# Fitting a nanobody to the helical face of Saposin-B-Val

How does a protein grip a surface that is greasy in some places and charged in others? The site on Saposin-B-Val poses this problem. Its helices display methionine, isoleucine, leucine and tyrosine, with acidic residues nearby, and any polar group that a binder shields from water needs a new partner. Every structure and binding effect described here is inferred by computation, not measured.

The target sequence is: GDVCQDCIQMVTDLQNAVRTNSTFVEALVNHAKEECDRLGPGMADMCKNYISQYSEIAIQMMMHMQPKDICGLVGFCEEV

The binder is a 120-residue nanobody that starts as: QVQLVESGGGMVQPGGSLRLSCAASGFTIRYYLMSWVRRAPGKGPEWVSTILSYSGSTSYADSVKGRFTISRDNAKNTLYLQMNSLKPEDTALYYCATLEVRGFPPSWHWGQGTQVTVSS

A model of the two together, with the target as the first chain:
């Protein structure tokens, strides 16, 4: 449906940004860490540490997956 | 109680082959994304390969593409990594992993790892 198609387009755009902008990954990771503050004290620190620990693996994996498969993993598309 | 137990590591000469196994218990690997990740001496963790849940679609890091093959045997609840044309830079502790995205935060579950050493 519409959510799935929107996710696919967003992931495609993110992958393209990673390929063409050498500073994009750092900005994306920093933005994700800033979003951790929404969880409140204590939880925010756990969230930031988690991102620091796993972001490189997640990005490497994401860049080698098809957008449809990524979107299926996170629940916006049906898995096949 | 999720458990992942890797095996099949060892010492091998450059150009050789090894097959790693990962026995899973406490969950059914068919329904989860399964990955191999490695940690070389002096380096952080490096993603190696992933096999998707139902579809079985596979992906590989550029450094291993064409040489490594991920597969699974759902009946045995076991994940495999066939490693061919091994190079010294493949020396690492290899972990079997699954990513759980249902719930927050998303979490990786890891085994204890199996050592692969490629040297003459």
């Amino acid at each position: 449906g519409d959510v799935c198609q929107d996710c696919i387009q967003m992931v495609t755009d993110l992958q393209n940004a990673v390929r063409t902008n050498s500073t994009f990954v750092e900005a994306l990771v920093n933005h994700a860490k800033e979003e951790c503050d929404r969880l409140g004290p204590g939880m925010a620190d756990m969230c930031k540490n988690y991102i620091s620990q796993y972001s490189e693996i997640a990005i490497q994996m994401m860049m080698h997956m098809q957008p449809k498969d990524i979107c299926g993993l996170v629940g916006f598309c049906e898995e096949v | 109680q999720v458990q992942l137990v890797e095996s099949g590591g060892g010492m091998v000469q450059p150009g050789g082959s090894l097959r790693l196994s990962c026995a899973a218990s406490g969950f059914t690997i068919r329904y989860y994304l399964m990955s191999w990740v490695r940690r070389a001496p002096g380096k952080g963790p490096e993603w190696v390969s992933t096999i998707l849940s139902y579809s079985g679609s596979t992906s590989y890091a550029d450094s291993v593409k064409g040489r490594f093959t991920i597969s699974r045997d759902n009946a045995k609840n076991t994940l495999y990594l066939q490693m061919n044309s091994l190079k010294p830079e493949d020396t690492a502790l290899y972990y079997c992993a699954t990513l759980e995205v249902r719930g927050f935060p998303p979490s990786w579950h890891w085994g204890q790892g199996t050592q692969v050493t490629v040297s003459s």

Numbering is sequential along each chain and follows no antibody scheme. At the outset, the binder's framework residues Val37, Pro45, Trp47 and Trp110 gather around target Ile57. From its three variable loops, Leu33 of CDR1, Thr50 of CDR2 and Trp108 of CDR3 meet target Met61. Each round alters the parent sequence, meaning the best design so far, and is judged against it.

## The loops around target Met61

Should Leu33Ala/Ser35Asn, both in CDR1, make the binder worse than the parent sequence? Yes, it is predicted to bind far worse, and the parent stays. Binder Leu33 rests against target Met61 and Leu73, while binder Ser35 grazes Met61. The variant cannot be placed reliably on the target, so there are no new contacts to inspect. Alanine may leave a hollow, or asparagine may crowd its neighbours, but this round cannot separate the two.

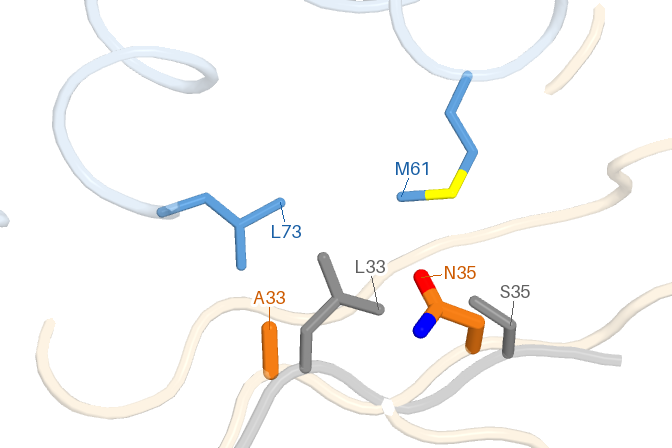
Leu33Ala/Ser35Asn is shown with old side chains in gray, new ones in orange, and target Met61 and Leu73 in blue. Only one of the repeated predictions is pictured each time, with dashes for its possible hydrogen bonds; the description keeps to bonds found in a majority of the models.

After Tyr54Arg/Leu99Val, in CDR2 and CDR3, does the nanobody bind more or less avidly? More avidly, the prediction says, and both substitutions enter the parent sequence. Binder Tyr54 brushes target Glu79 and Val80, whereas arginine brushes only Val80. At binder position 99, valine keeps a faint contact with target Met61 and gives up that with Leu73.

The clearer changes lie elsewhere: binder Val101 now packs against target Val74, and binder Trp108 gains packing and a hydrogen bond with target Tyr50. Perhaps CDR3 settles differently, though neither substitution can take the credit alone.

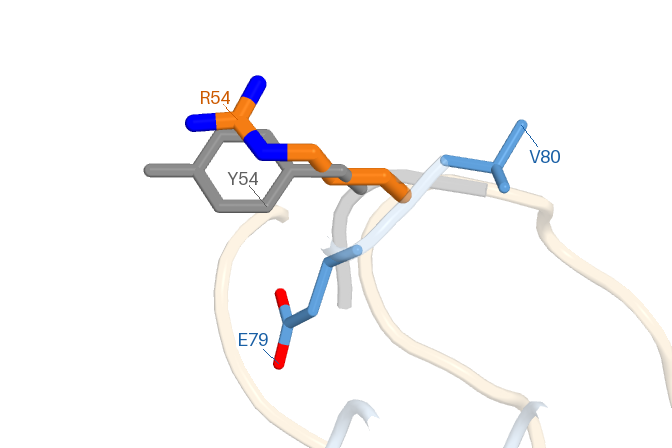
Tyr54Arg on the binder is shown with target Glu79 and Val80.

Is Thr50Gly, in CDR2, worth making? Not for binding, where no real change is expected, so the parent stays. By now binder Thr50 only skims target Met61, and glycine makes no lasting contact. Around it the framework trades partners: binder Trp47 picks up target Ile57 as binder Pro45 and Trp110 release it. The threonine side chain seems to contribute little.

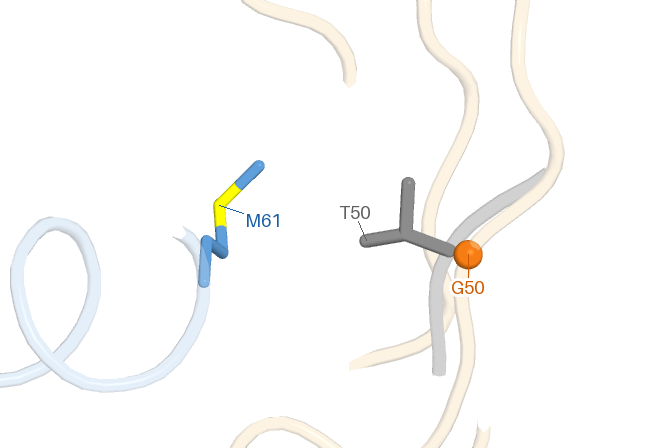
Thr50Gly is shown with target Met61.

## CDR3 along the target helices

Would you expect Trp108Tyr to loosen the binder's hold? Yes, the modelled hold loosens, and tryptophan is kept. Binder Trp108 spans target Tyr50, Tyr54, Ile57 and Met61, and hydrogen-bonds to Tyr50. Its replacement retains only the packing against target Tyr54. Being aromatic is apparently not enough, and this broad patch probably needs the larger surface of the indole.

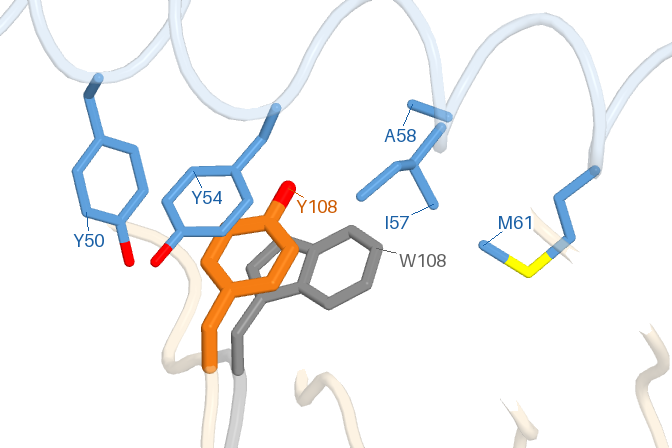
Trp108Tyr is shown among target Tyr50, Tyr54, Ile57, Ala58 and Met61.

Should the Arg102Asn variant bind worse than the parent sequence? No, it is predicted to bind about as well, and it is not carried forward. Binder Arg102 lightly touches target Leu73 and Val74, while the shorter asparagine finds no steady partner. Binder Thr50 gains packing on target Met61 as binder Trp108 loses it. In this parent, the arginine seems to have little to give up.

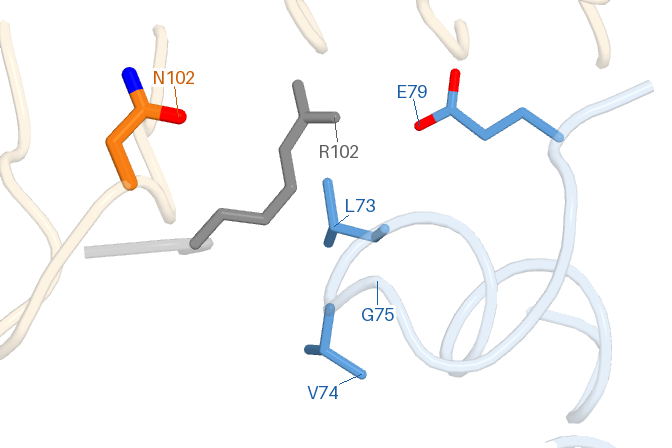
Arg102Asn is shown with target Leu73, Val74, Gly75 and Glu79.

With Pro106Asn, is binding more avid or less? Less, by the computed outcome, so proline remains. Binder Pro106 lies against target Tyr50 and hydrogen-bonds to it through the backbone. Asparagine keeps only a glancing contact, and gains elsewhere, including a hydrogen bond from binder Asp62 to target His64, do not compensate. The proline ring plausibly supplies a packing surface while holding the backbone in position.

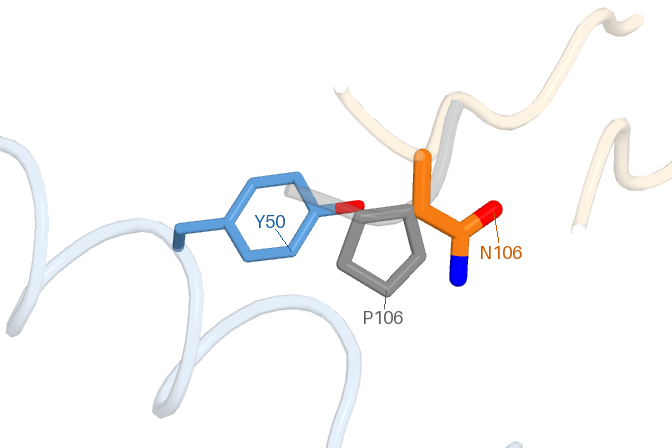
Pro106Asn is shown with target Tyr50.

## CDR1 and its neighbouring loops

What about Ser35Gln: is it worth making? Probably not, since predicted binding falls steeply, and the parent stays. Binder Ser35 scarcely reaches target Met61, yet with glutamine no dependable bound arrangement emerges. The earlier variant carrying asparagine here fares similarly. A reasonable inference is that this position has little room for a larger amide, so a residue can matter even when it hardly meets the target.

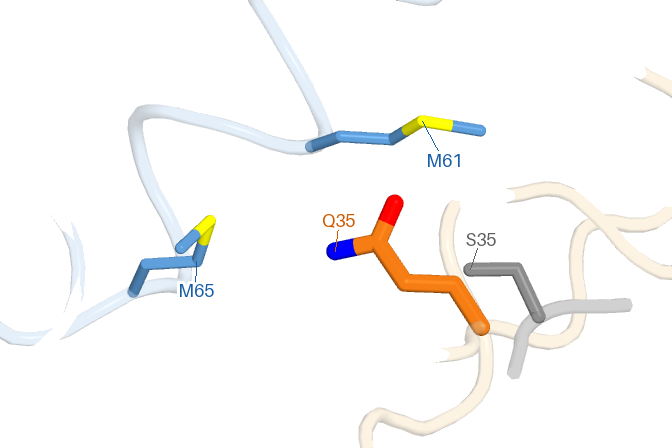
Ser35Gln is shown with target Met61 and Met65.

Would Ser55Ile/Val101Trp, in CDR2 and CDR3, loosen the grip? Yes, a weaker grip is predicted, and neither substitution is kept. Binder Ile55 packs against target Val80, which serine only brushes, and binder Ser57 gains a hydrogen bond to target Asp69. However, binder Trp101 reaches only target Leu73, where valine covers both Leu73 and Val74. The bulky ring may fit poorly there, although the isoleucine could also be responsible.

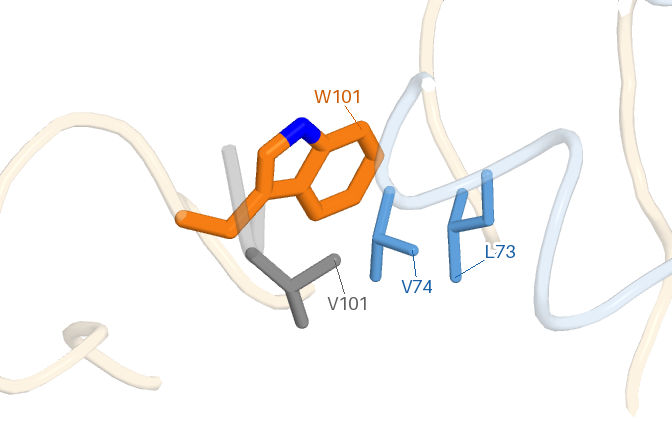
Val101Trp is shown with target Leu73 and Val74.

Should Ile29Leu, in CDR1, leave the binder worse off than its parent? No, it is predicted to bind better, and it becomes the parent sequence. Neither side chain has a steady contact with the target. Yet binder Arg102 now hydrogen-bonds to the backbone of target Gly72 and Leu73, and binder Trp108 adds target Ala58. Meanwhile binder Trp110 loses its hydrogen bond to target Tyr54 and its packing on Ile57. Moving a methyl branch may repack the nanobody and shift CDR3, but direct contacts offer no explanation.

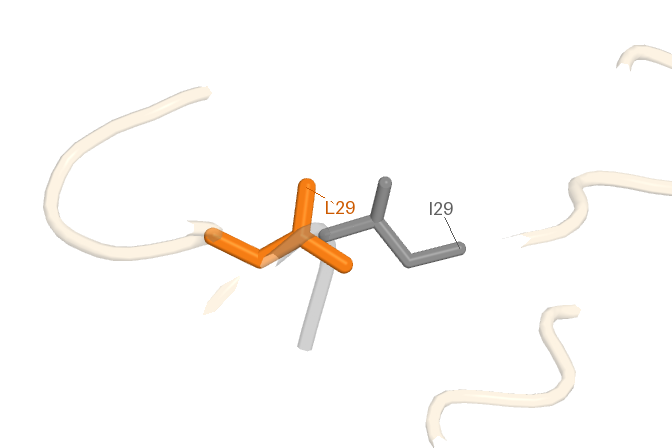
Ile29Leu is shown with no target residue close enough to draw.

After Leu33Pro, does the binder hold the target more or less avidly? Far less, according to the prediction, and leucine stays. Binder Leu33 sits against target Met61, whereas the proline variant yields no trustworthy complex. Proline removes both leucine's reach and a backbone hydrogen-bond donor, so it may disturb the local fold as well as the packing. Lost packing would also fit the earlier round with alanine here.

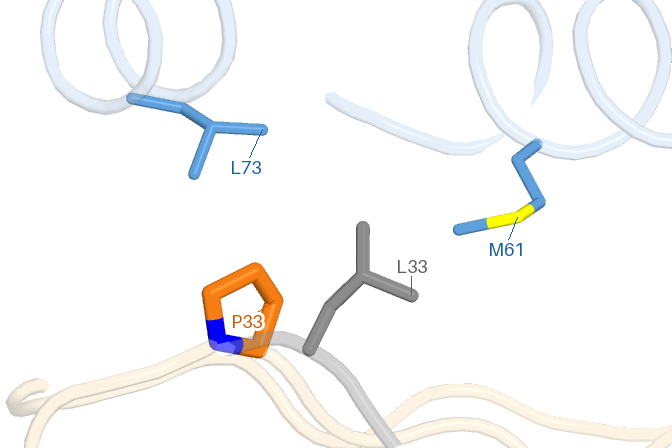
Leu33Pro is shown with target Met61 and Leu73.

## CDR3 beside target Tyr50

Is Pro105Gly a worthwhile substitution? Probably not, as binding is predicted to fall, and the parent is retained. Binder Pro105 leans on target Tyr50, and glycine loses that contact. Binder Trp108 also loses its hydrogen bond to that tyrosine, and binder Arg102 lets go of the target backbone. New hydrogen bonds from binder Ser53 and Trp110 do not make up the difference. Glycine's flexibility may unsettle the whole loop.

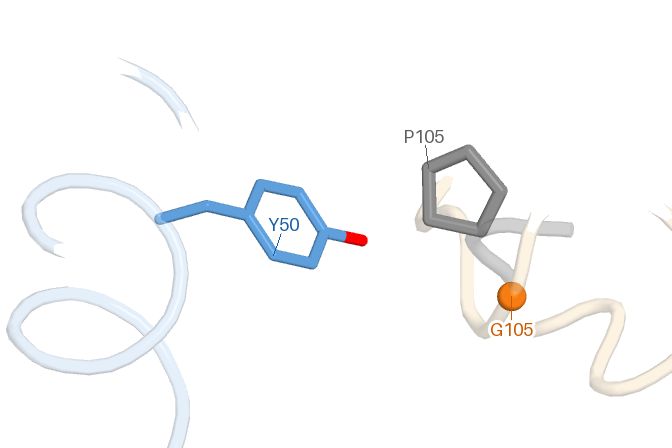
Pro105Gly is shown with target Tyr50.

Would you expect Pro105Val to loosen the hold? Yes, the computed hold is weaker, so proline stays. Valine is nonpolar, but it too has no steady target contact, and binder Arg102 again loses its bonds to target Gly72 and Leu73. Binder Phe104 does gain packing on target Phe76. Since a flexible replacement and a branched one share these losses, proline's particular backbone geometry probably matters.

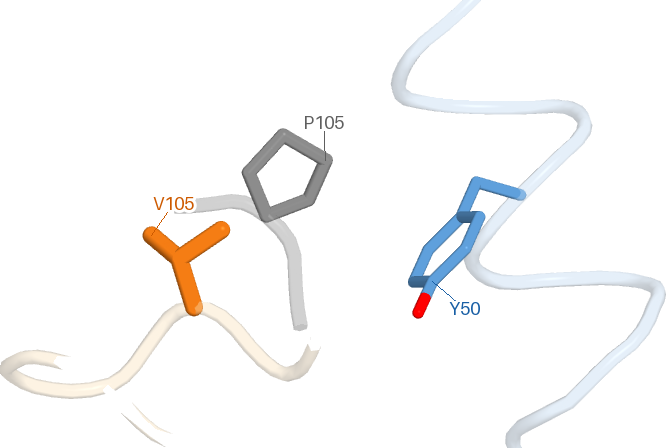
Pro105Val is shown with target Tyr50.

## CDR1 and CDR2, from target Met61 to Glu79

Should Tyr31Val, in CDR1, bind worse than the parent sequence? No, about the same is predicted, and the parent is unchanged. Tyrosine and valine both merely skirt target Leu73 and Glu79. The aromatic ring appears to do little for binding at this edge.

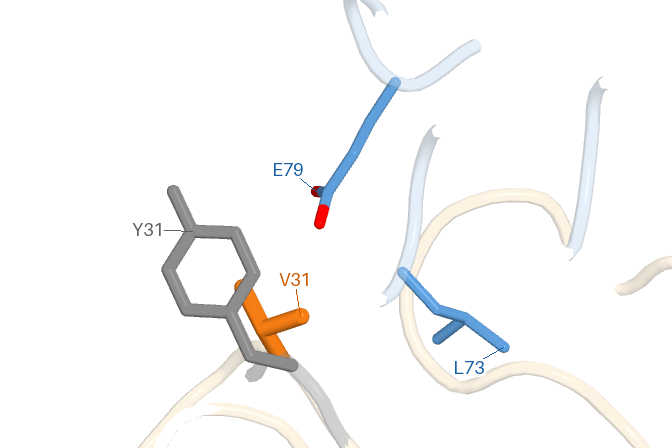
Tyr31Val is shown with target Leu73 and Glu79.

Does Thr50Met/Val101Ile, in CDR2 and CDR3, make binding more or less avid? Less avid, as modelled, and the pair is set aside. Binder Met50 packs against target Met61, His64 and Met65, where threonine only grazes Met61. Binder Ile101 keeps target Leu73 but loses Val74, as tryptophan does at that position. Either that loss or crowding by methionine could be the cause, and added contact evidently does not guarantee a better design.

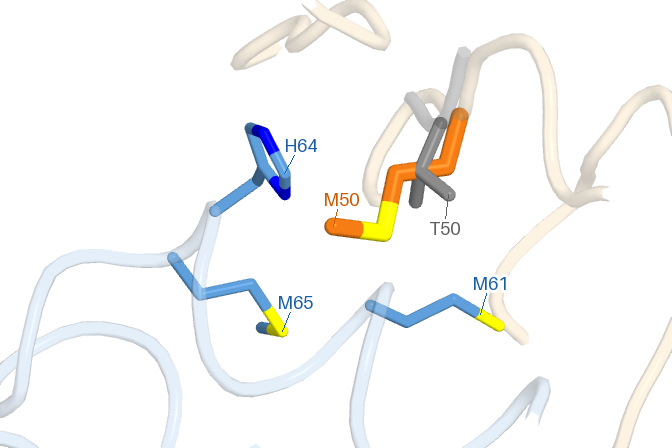
Thr50Met is shown with target Met61, His64 and Met65.

Is there anything to gain from Leu52Met in CDR2? Probably not, because weaker binding is expected, and leucine is kept. Both side chains lie against target Met65 and Asp69, so the local contacts do not explain the result. Farther away, binder Arg102 loses its hydrogen bonds to the target backbone, and binder Trp108 leaves target Ala58, although binder Trp110 regains target Ile57. The unbranched methionine may seat the nanobody differently.

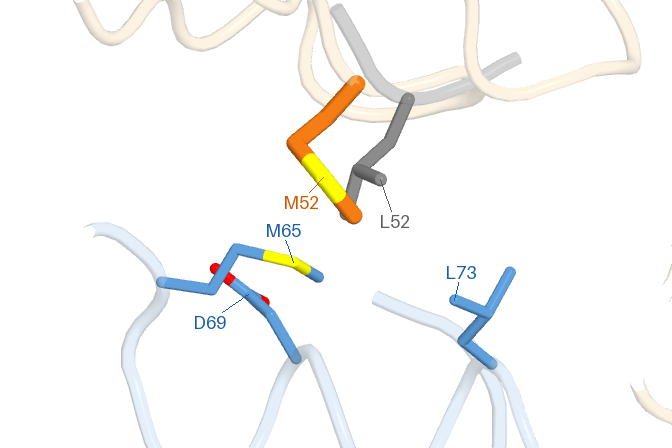
Leu52Met is shown with target Met65, Asp69 and Leu73.

Would you expect Tyr31His, in CDR1, to loosen the binder's hold? No, the predicted hold tightens, and histidine joins the parent sequence. Where binder Tyr31 only brushes target Leu73 and Glu79, His31 forms a hydrogen bond to Glu79. A compact donor seems well placed for that carboxylate. This also fits the indifferent result with valine, whose side chain cannot donate a hydrogen bond.

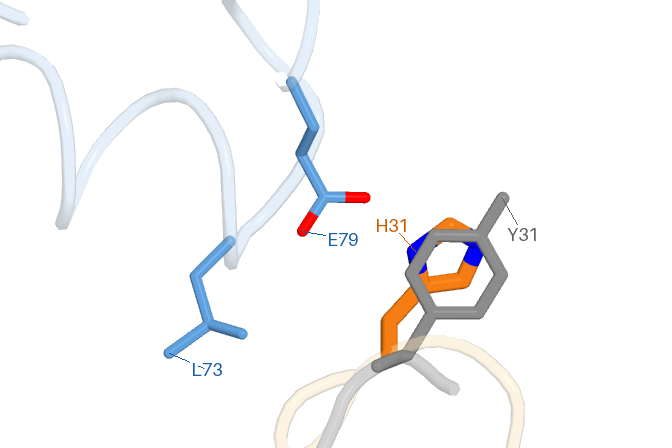
Tyr31His is shown with target Leu73 and Glu79.

## The whole interface

The best design overall carries Ile29Leu/Tyr31His/Tyr54Arg/Leu99Val. It is predicted to bind far better than the starting nanobody, with moderate confidence in the modelled interface.

Its sequence is: QVQLVESGGGMVQPGGSLRLSCAASGFTLRHYLMSWVRRAPGKGPEWVSTILSRSGSTSYADSVKGRFTISRDNAKNTLYLQMNSLKPEDTALYYCATVEVRGFPPSWHWGQGTQVTVSS

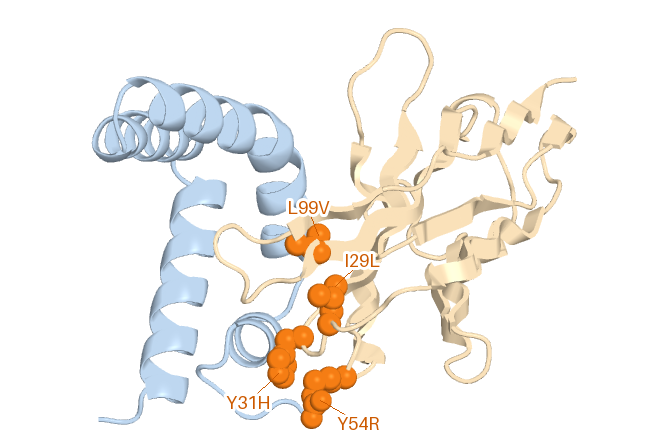
The whole final complex is shown with the target in pale blue, the binder in pale orange, and side chains that differ from the start as orange spheres.

What, then, does this target want from a binder? The predictions favor a closely fitted nonpolar centre. Binder Trp108 supplies a broad ring across target Tyr50, Tyr54, Ile57, Ala58 and Met61, while binder Pro105 and Pro106 present a rigid surface to target Tyr50. Leucine suits binder positions 33 and 52, facing target Met61 and Met65 respectively, and the compact binder Val101 covers target Leu73 and Val74. The binder's framework residues Val37, Pro45, Trp47 and Trp110 complete the patch, though no round tests them.

At the acidic edge, the predictions favor hydrogen-bond donors, notably binder His31 facing target Glu79. In the final model, binder Arg54 and Arg102 also form salt bridges with that glutamate, and Arg102 bonds to the target backbone, but the separate value of those interactions is untested. Away from the contact surface, leucine is preferred to isoleucine at binder position 29.

The predictions weigh most heavily against proline at binder position 33 and a larger amide in place of Ser35. They also discourage shrinking Trp108, replacing either CDR3 proline, or putting methionine at position 52. Extra bulk at binder positions 50 and 101 deserves caution too, although that evidence comes only from paired substitutions.